# Fitting a nanobody to a charged helical face of TonB

The target, protein TonB from Sphingomonadaceae, offers a site where small hydrophobic patches lie among charged side chains, along a helix and at the edge of a neighbouring strand. Covering such patches can be favorable, but taking water away from an unpartnered charge is costly, so a binder has to reconcile two kinds of chemistry in a small space. All structures and binding effects described here are computed predictions, not measurements.

Target sequence: MKTILKISAVFSIMALTASPSFADDWLSNVKRTIASKQTYPRTAQMRGEEGTVKVKVYVSTSGKVEKAELIGSSGSNTLDKEAIALVSRVGSLPAPPAGTNSVVLPLTWKLL

Starting nanobody: EVQLVESGGGVVQPGGSLRLSCAASGFTSRDTIFEWVRQAPGKGPEWVSSIFVVGGATLYADSVKGRFTISRDNSKNTLYLQMNSLRPEDTALYYCARGDFLGPFDDDENFDYSSQGTLVTVSS

Predicted structure:
Amino acid sequence: MKTILKISAVFSIMALTASPSFADDWLSNVKRTIASKQTYPRTAQMRGEEGTVKVKVYVSTSGKVEKAELIGSSGSNTLDKEAIALVSRVGSLPAPPAGTNSVVLPLTWKLL
Amino acid sequence: EVQLVESGGGVVQPGGSLRLSCAASGFTSRDTIFEWVRQAPGKGPEWVSSIFVVGGATLYADSVKGRFTISRDNSKNTLYLQMNSLRPEDTALYYCARGDFLGPFDDDENFDYSSQGTLVTVSS
């Protein structure tokens, strides 16, 4: 009786199809919106500072940025401050899917 | 022009607490961030903490995390620094600052600091 193995494979496929593409589309649009306004702080660039800041962004049902929280430091005070300022400067994101009121964004500054 | 007047410094024993205040006047829509900076005797300035105007996000230097709390009272145009579990290395002149941190180009050059500082002395 090997019908259970086929159900297990279908379960794995169903887990792969469970709305990750819909949430991924919104997240991709959010990242694009943020990237369009991201610039390197001059003092951080001159000091050779780089890293990733993790910011939790709270959004309204229309996509208005309501709050930003630093949840992961880059190790640079300047980049950490810029990450919060950047999200505030964007002001509005694409409207989120129903039931979504926040997103965690990794914002990266890397020198070439 | 914005004027910043700090107060609340004093002499306290290690493990003690102080609350610093910074009264600000002449706020503009360009003020996006407020900060506390300190300068210990014989040392350069050290950033302590920041608070953003919109959203109220707070940031702290590693040396003060968990001990200091920055806050604002918008109705009184006042910035605060609650300092707990004070240590001798916290001894410094404390200055408040305001800035226009809307762009990445001149973040350090856009800050106005209070002129006098308030002295905190932590000694046994």

Numbering is sequential along each chain, with no antibody scheme. In the starting model, binder residues E35, W47, F52, L59, F101 and L102 meet the target's N77–R89 helix, while binder P104, D106, D108 and E109 reach the target's T39–T43 segment. Every substitution is in the binder, and each variant is made from, and compared with, the best design so far.

## 1. D106E

D106E appears inconsequential for predicted binding. D106, in the long CDR3 loop, forms a salt bridge with target R42, whereas the longer glutamate only grazes target T43. Keeping a negative charge nearby may matter more than the exact pairing. The starting design stays.

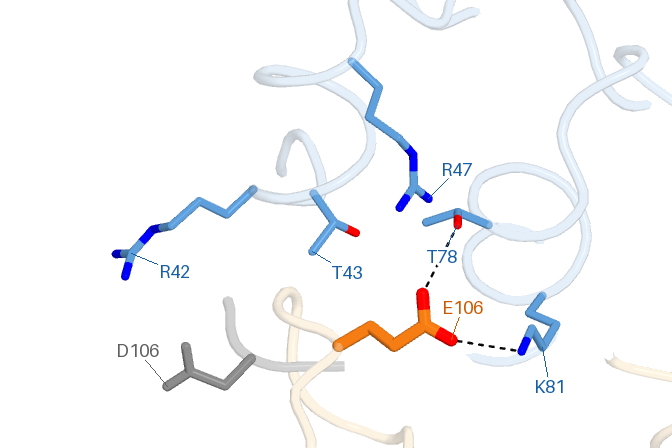
D106E near target R42 and T43, with the old side chain in gray, the new one in orange and target residues in blue. In every panel, a dashed line is a polar contact in that particular model; some don't hold up in repeat predictions, and the text doesn't count them.

## 2. D106I

Variant D106I behaves in the model as a severely compromised binder. Isoleucine is branched and nonpolar, so it cannot replace the salt bridge to target R42. No reliable pose emerges, but the contrast with glutamate suggests that the charge matters.

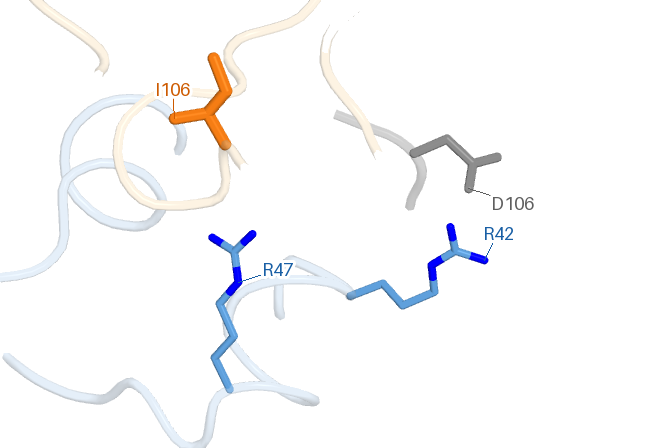
D106I laid onto the earlier design's pose, beside target R42 and R47.

## 3. L59Q

L59Q is predicted to render the binder far less potent at binding the target. L59, just past CDR2, rests against target L70, D80 and K81. The variant cannot be placed with confidence; a polar amide is probably a poor substitute for leucine's hydrocarbon surface here.

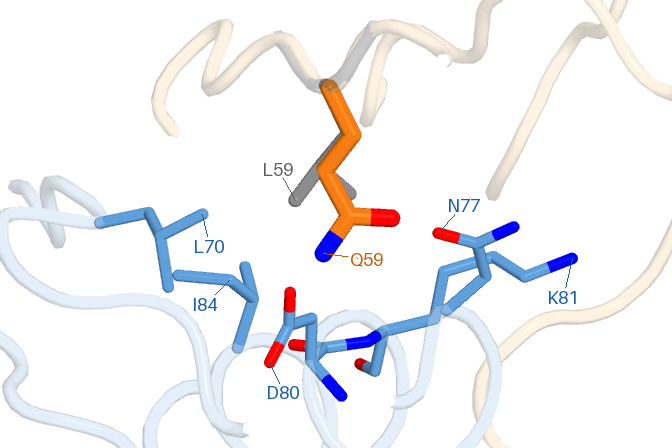
L59Q laid onto the earlier design's pose, among target L70, D80, K81 and I84.

## 4. P104D

The computed summary for P104D is a neutral change. The CDR3 proline lies against target T39, while aspartate contacts target P41 and T78 and hydrogen-bonds to both the backbone and side chain of target T43. The pose shifts: binder D100 gains a salt bridge with target K81, and binder F101 leaves target A85. Gains and losses may cancel, and proline is retained.

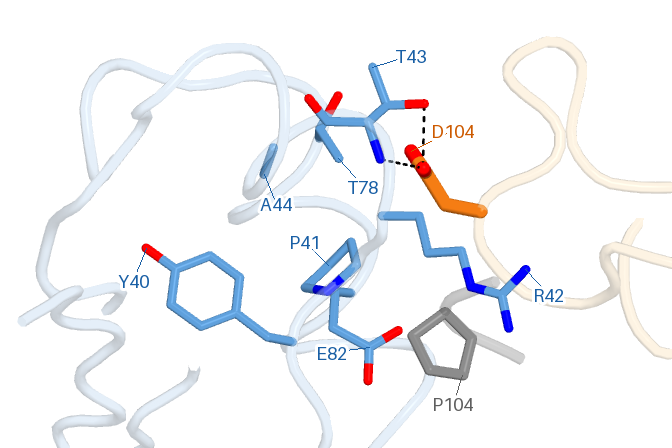
P104D with target P41, T43 and T78.

## 5. F52Y

With F52Y, the modelled hold of the binder on the target loosens. F52, in CDR2, covers target K81, I84 and A85. Tyrosine keeps the ring but adds a hydroxyl, which may lack room or a polar partner. There is no trustworthy pose to settle which.

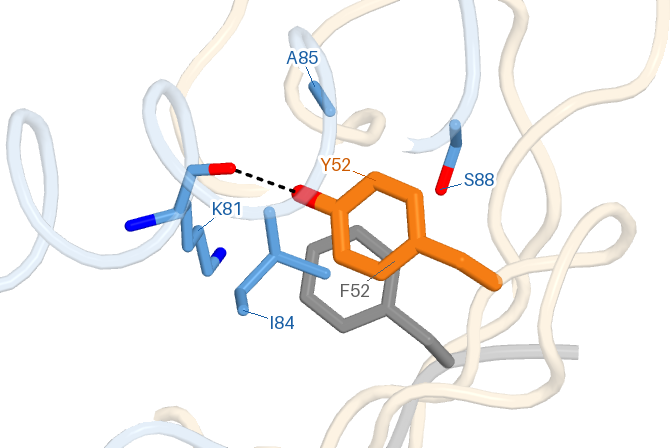
F52Y facing target K81, I84, A85 and S88.

## 6. F52I

F52I appears highly detrimental to predicted binding, and the variant's placement is uncertain. Isoleucine is hydrophobic but shorter and branched near the backbone, so it probably cannot cover target K81, I84 and A85 as a flat ring does.

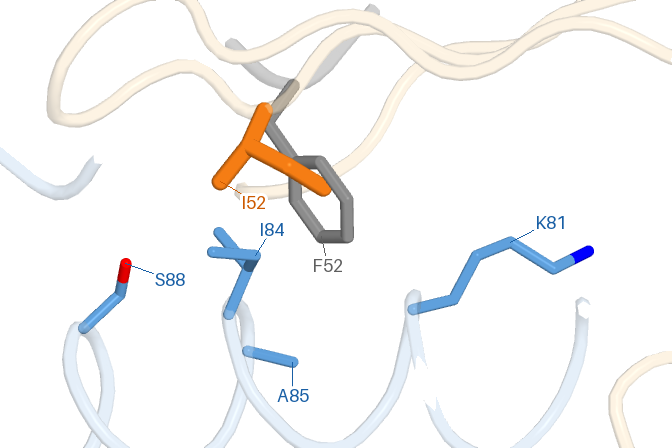
F52I beside target K81, I84, A85 and S88.

## 7. F52S

Variant F52S is modelled as a badly compromised binder, again without a dependable pose. Small, polar serine would supply almost none of the ring's packing against target K81, I84 and A85.

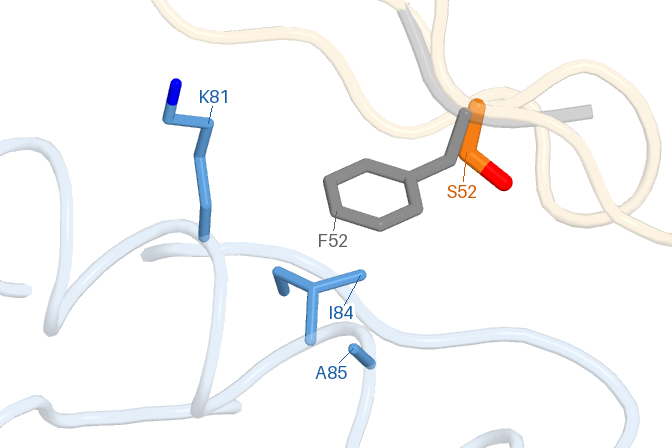
F52S laid onto the earlier design's pose, with target K81, I84 and A85.

## 8. D108H

D108H is expected to leave the binder neither more nor less potent. In CDR3, aspartate touches target T43, while histidine makes no consistent target contact. That touch seems to contribute little, and the substitution is not carried forward.

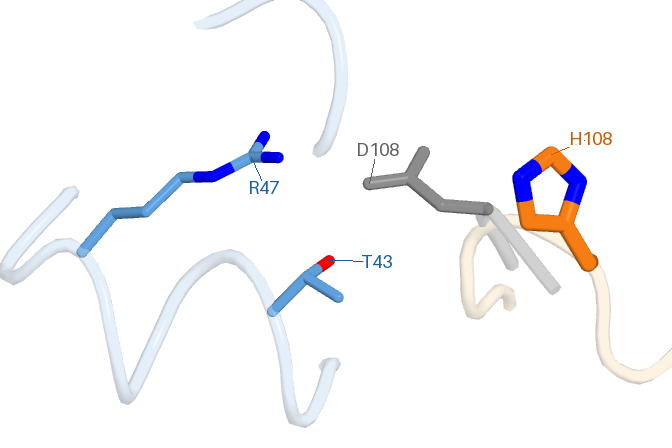
D108H with target T43 and R47.

## 9. L102K

For L102K, the prediction amounts to a neutral change. L102, also in CDR3, hydrogen-bonds through its backbone to target R89; lysine only brushes that residue. The contacts do not explain why losing the bond and adding a positive charge near arginine cost so little. Leucine stays.

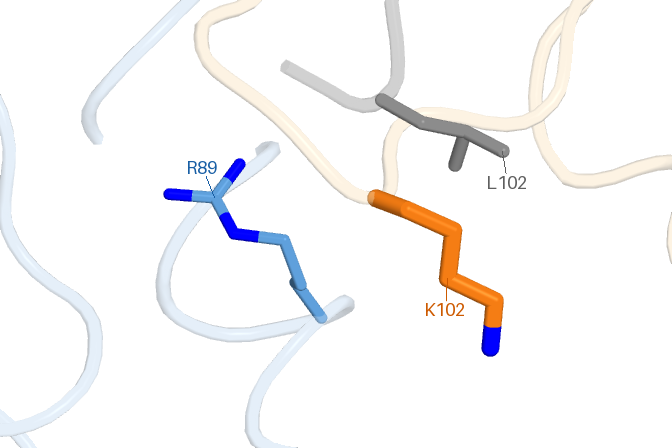
L102K next to target R89.

## 10. S50W

With S50W, the binder's predicted hold loosens sharply. S50, on the strand leading into CDR2, makes only glancing contact with target K81. The variant has no reliable pose, plausibly because a bulky indole crowds the space around that lysine.

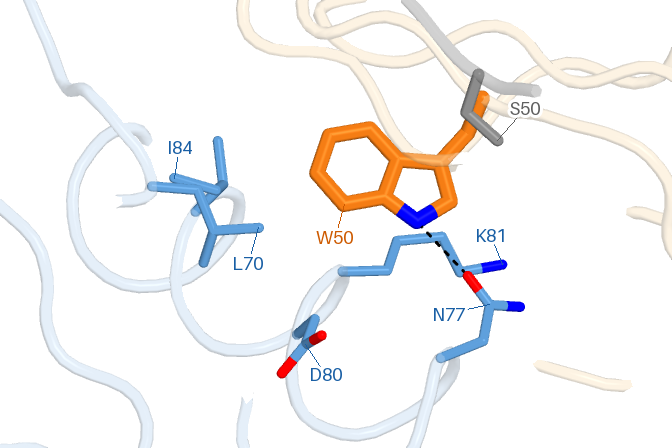
S50W among target L70, N77, D80, K81 and I84.

## 11. G103E

G103E appears beneficial to predicted binding and gives the new best design so far. This CDR3 glycine skims target E82 and R89, and glutamate still only skims R89. Nearby, however, binder F101 gains a backbone hydrogen bond to target R89. Replacing flexible glycine may steady the loop, and attraction between the acid and the arginine may help, although no salt bridge is seen.

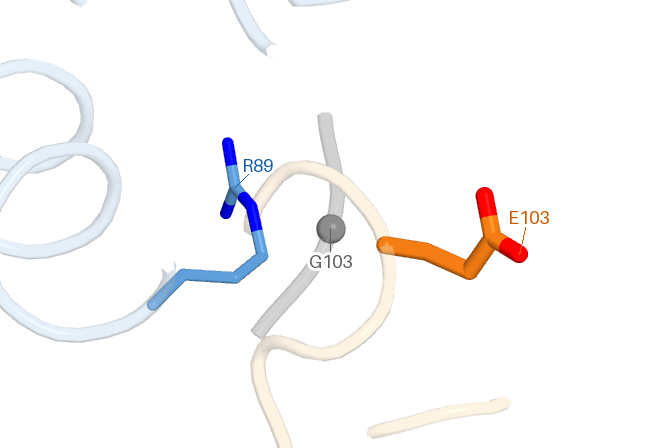
G103E next to target R89.

## 12. S50Q

Variant S50Q behaves computationally as a much poorer binder than the G103E design. Serine scarcely reaches target K81, and the glutamine variant cannot be confidently positioned. Since a polar and an aromatic replacement both fare badly, limited space is the likeliest shared cause.

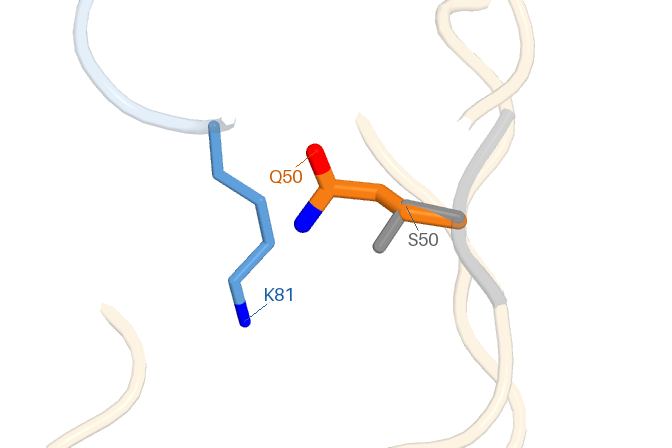
S50Q laid onto the earlier design's pose, beside target K81.

## 13. E35G

E35G renders the binder far less potent in the prediction. The framework glutamate forms a salt bridge with target K81, and with glycine no dependable pose is found. Hydrophobic binder residues surround this lysine, so removing the acid probably leaves a partly buried charge uncompensated.

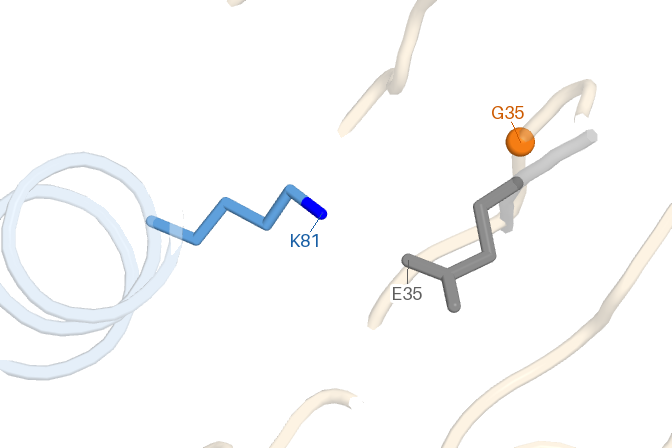
E35G with target K81.

## 14. D106N

The predicted summary for D106N is a setback. In the best design so far, D106 only lightly touches target R42 and T43. Asparagine, similar in shape but neutral, keeps no steady contact; the pose shifts, and binder F101 loses its backbone hydrogen bond to target R89. The charge may help orient the loop even without a close salt bridge.

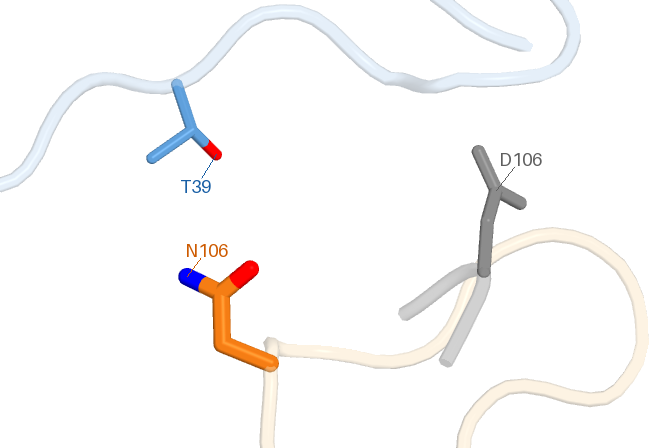
D106N with the old binder laid onto the new pose, showing target T39.

## 15. A57T

With A57T, the computed hold on the target tightens greatly. The CDR2 alanine hardly reaches target A68 and I84, whereas threonine hydrogen-bonds to the backbone of A68. A strand backbone is a relatively fixed partner for a short hydroxyl-bearing side chain, which plausibly explains the gain. A57T joins G103E in the best design so far.

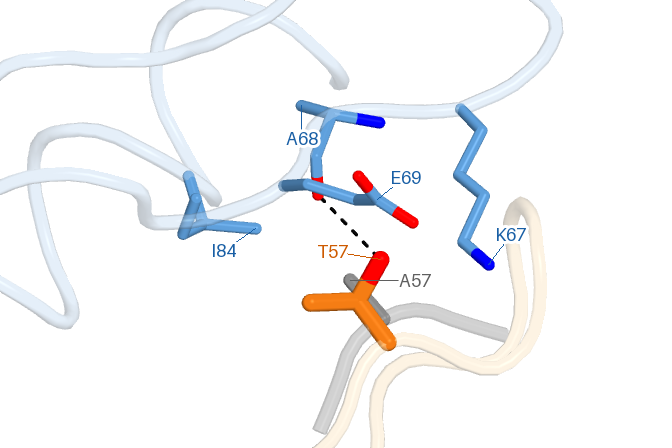
A57T alongside target K67, A68, E69 and I84.

## 16. F52V

F52V appears strongly detrimental to modelled binding. The ring's packing on target K81, I84 and A85 gives way to faint valine contacts with target I84 and S88, and the pose shifts. Binder V54 now meets target E66 and binder E103 meets target P41, but binder D100 approaches the like-charged target E82. Also lost are binder L59's contact with target L70, binder F105's with target K81, and binder F101's hydrogen bond to target R89. The ring seems to help seat the whole interface.

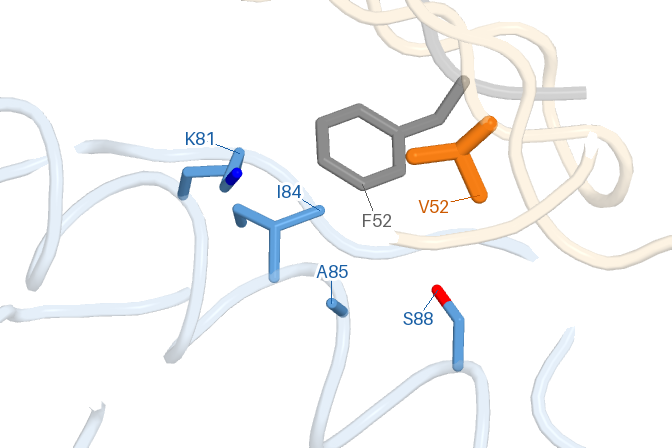
F52V facing target K81, I84, A85 and S88.

## 17. D31Y

Variant D31Y is predicted to behave as an improved binder and is carried forward with G103E and A57T. The CDR1 aspartate has no consistent target contact. Tyrosine grazes target R89, and binder L102 gains a backbone hydrogen bond to that arginine. The direct contact is too light to explain much, so the ring may act by helping position the arginine against CDR3.

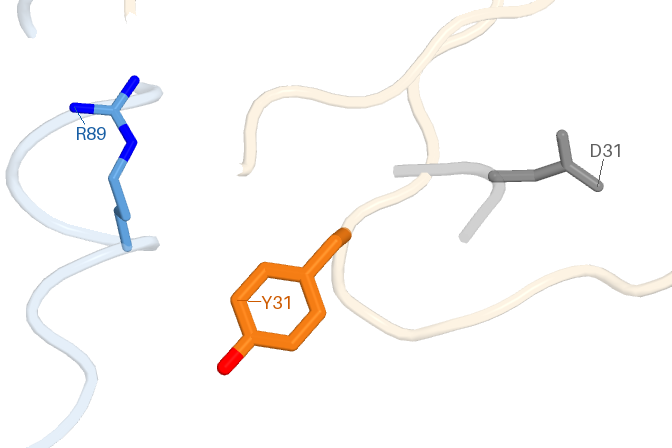
D31Y with the old binder laid onto the new pose, showing target R89.

## 18. F52E

F52E is expected to make the binder far less potent. No reliable pose results, but glutamate would remove the ring from target K81, I84 and A85 and put a charge on a largely nonpolar patch. Any attraction to the lysine apparently cannot repay that.

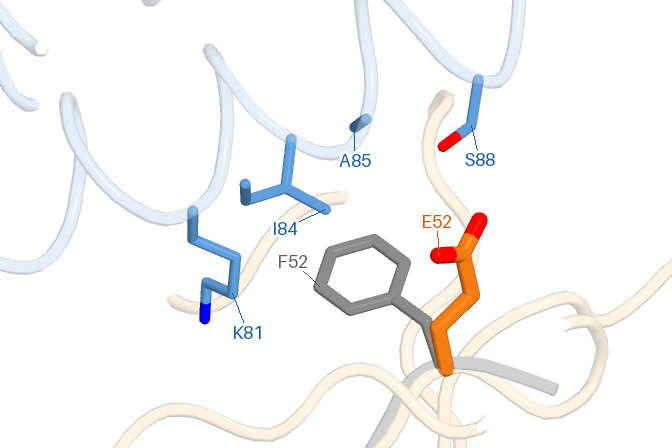
F52E laid onto the earlier design's pose, with target K81, I84, A85 and S88.

## 19. D106E

In this later background, D106E again sums up as a neutral change in predicted binding. Aspartate lies against target R42 and forms a salt bridge with it; glutamate keeps the packing and hydrogen-bonds to the arginine's backbone instead. Either acid seems acceptable, and D106 is retained.

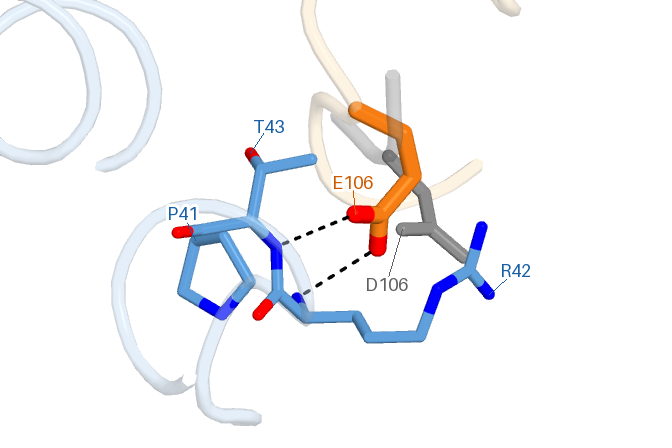
D106E with target P41, R42 and T43.

## The resulting design and the target's preferences

The best design overall carries D31Y, A57T and G103E. It is predicted to bind far better than the start, and its interface is modelled with confidence.

Final nanobody: EVQLVESGGGVVQPGGSLRLSCAASGFTSRYTIFEWVRQAPGKGPEWVSSIFVVGGTTLYADSVKGRFTISRDNSKNTLYLQMNSLRPEDTALYYCARGDFLEPFDDDENFDYSSQGTLVTVSS

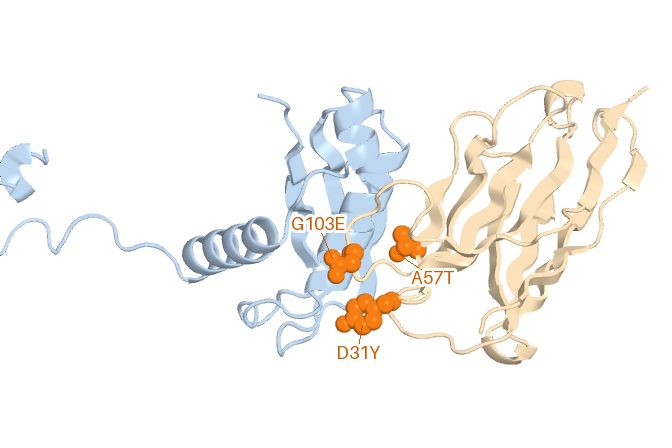
The whole final complex, with the target in pale blue, the binder in pale orange and side chains that differ from the start as orange spheres.

On the target helix, the predictions favor hydrophobic cover combined with a charge partner. Binder F52 and L59 cover the area around target K81 and I84, supported by binder I33, F101 and F105, while binder E35 pairs with the lysine. Phenylalanine outperforms every replacement tried at binder position 52, even tyrosine, and position 50 appears to need a small residue.

Around that core, they favor threonine at binder position 57 to reach the target A68 backbone. Binder Y31 and E103 are also preferred, each accompanied by added backbone hydrogen bonding from CDR3 to target R89. Binder position 106 does best with an acid near target R42, whereas positions 102, 104 and 108 each tolerate the one replacement tried.

The changes to avoid in the binder, by these predictions, are altering the ring at 52, putting a polar amide at 59, adding bulk at 50, and removing the negative charge at 35 or 106.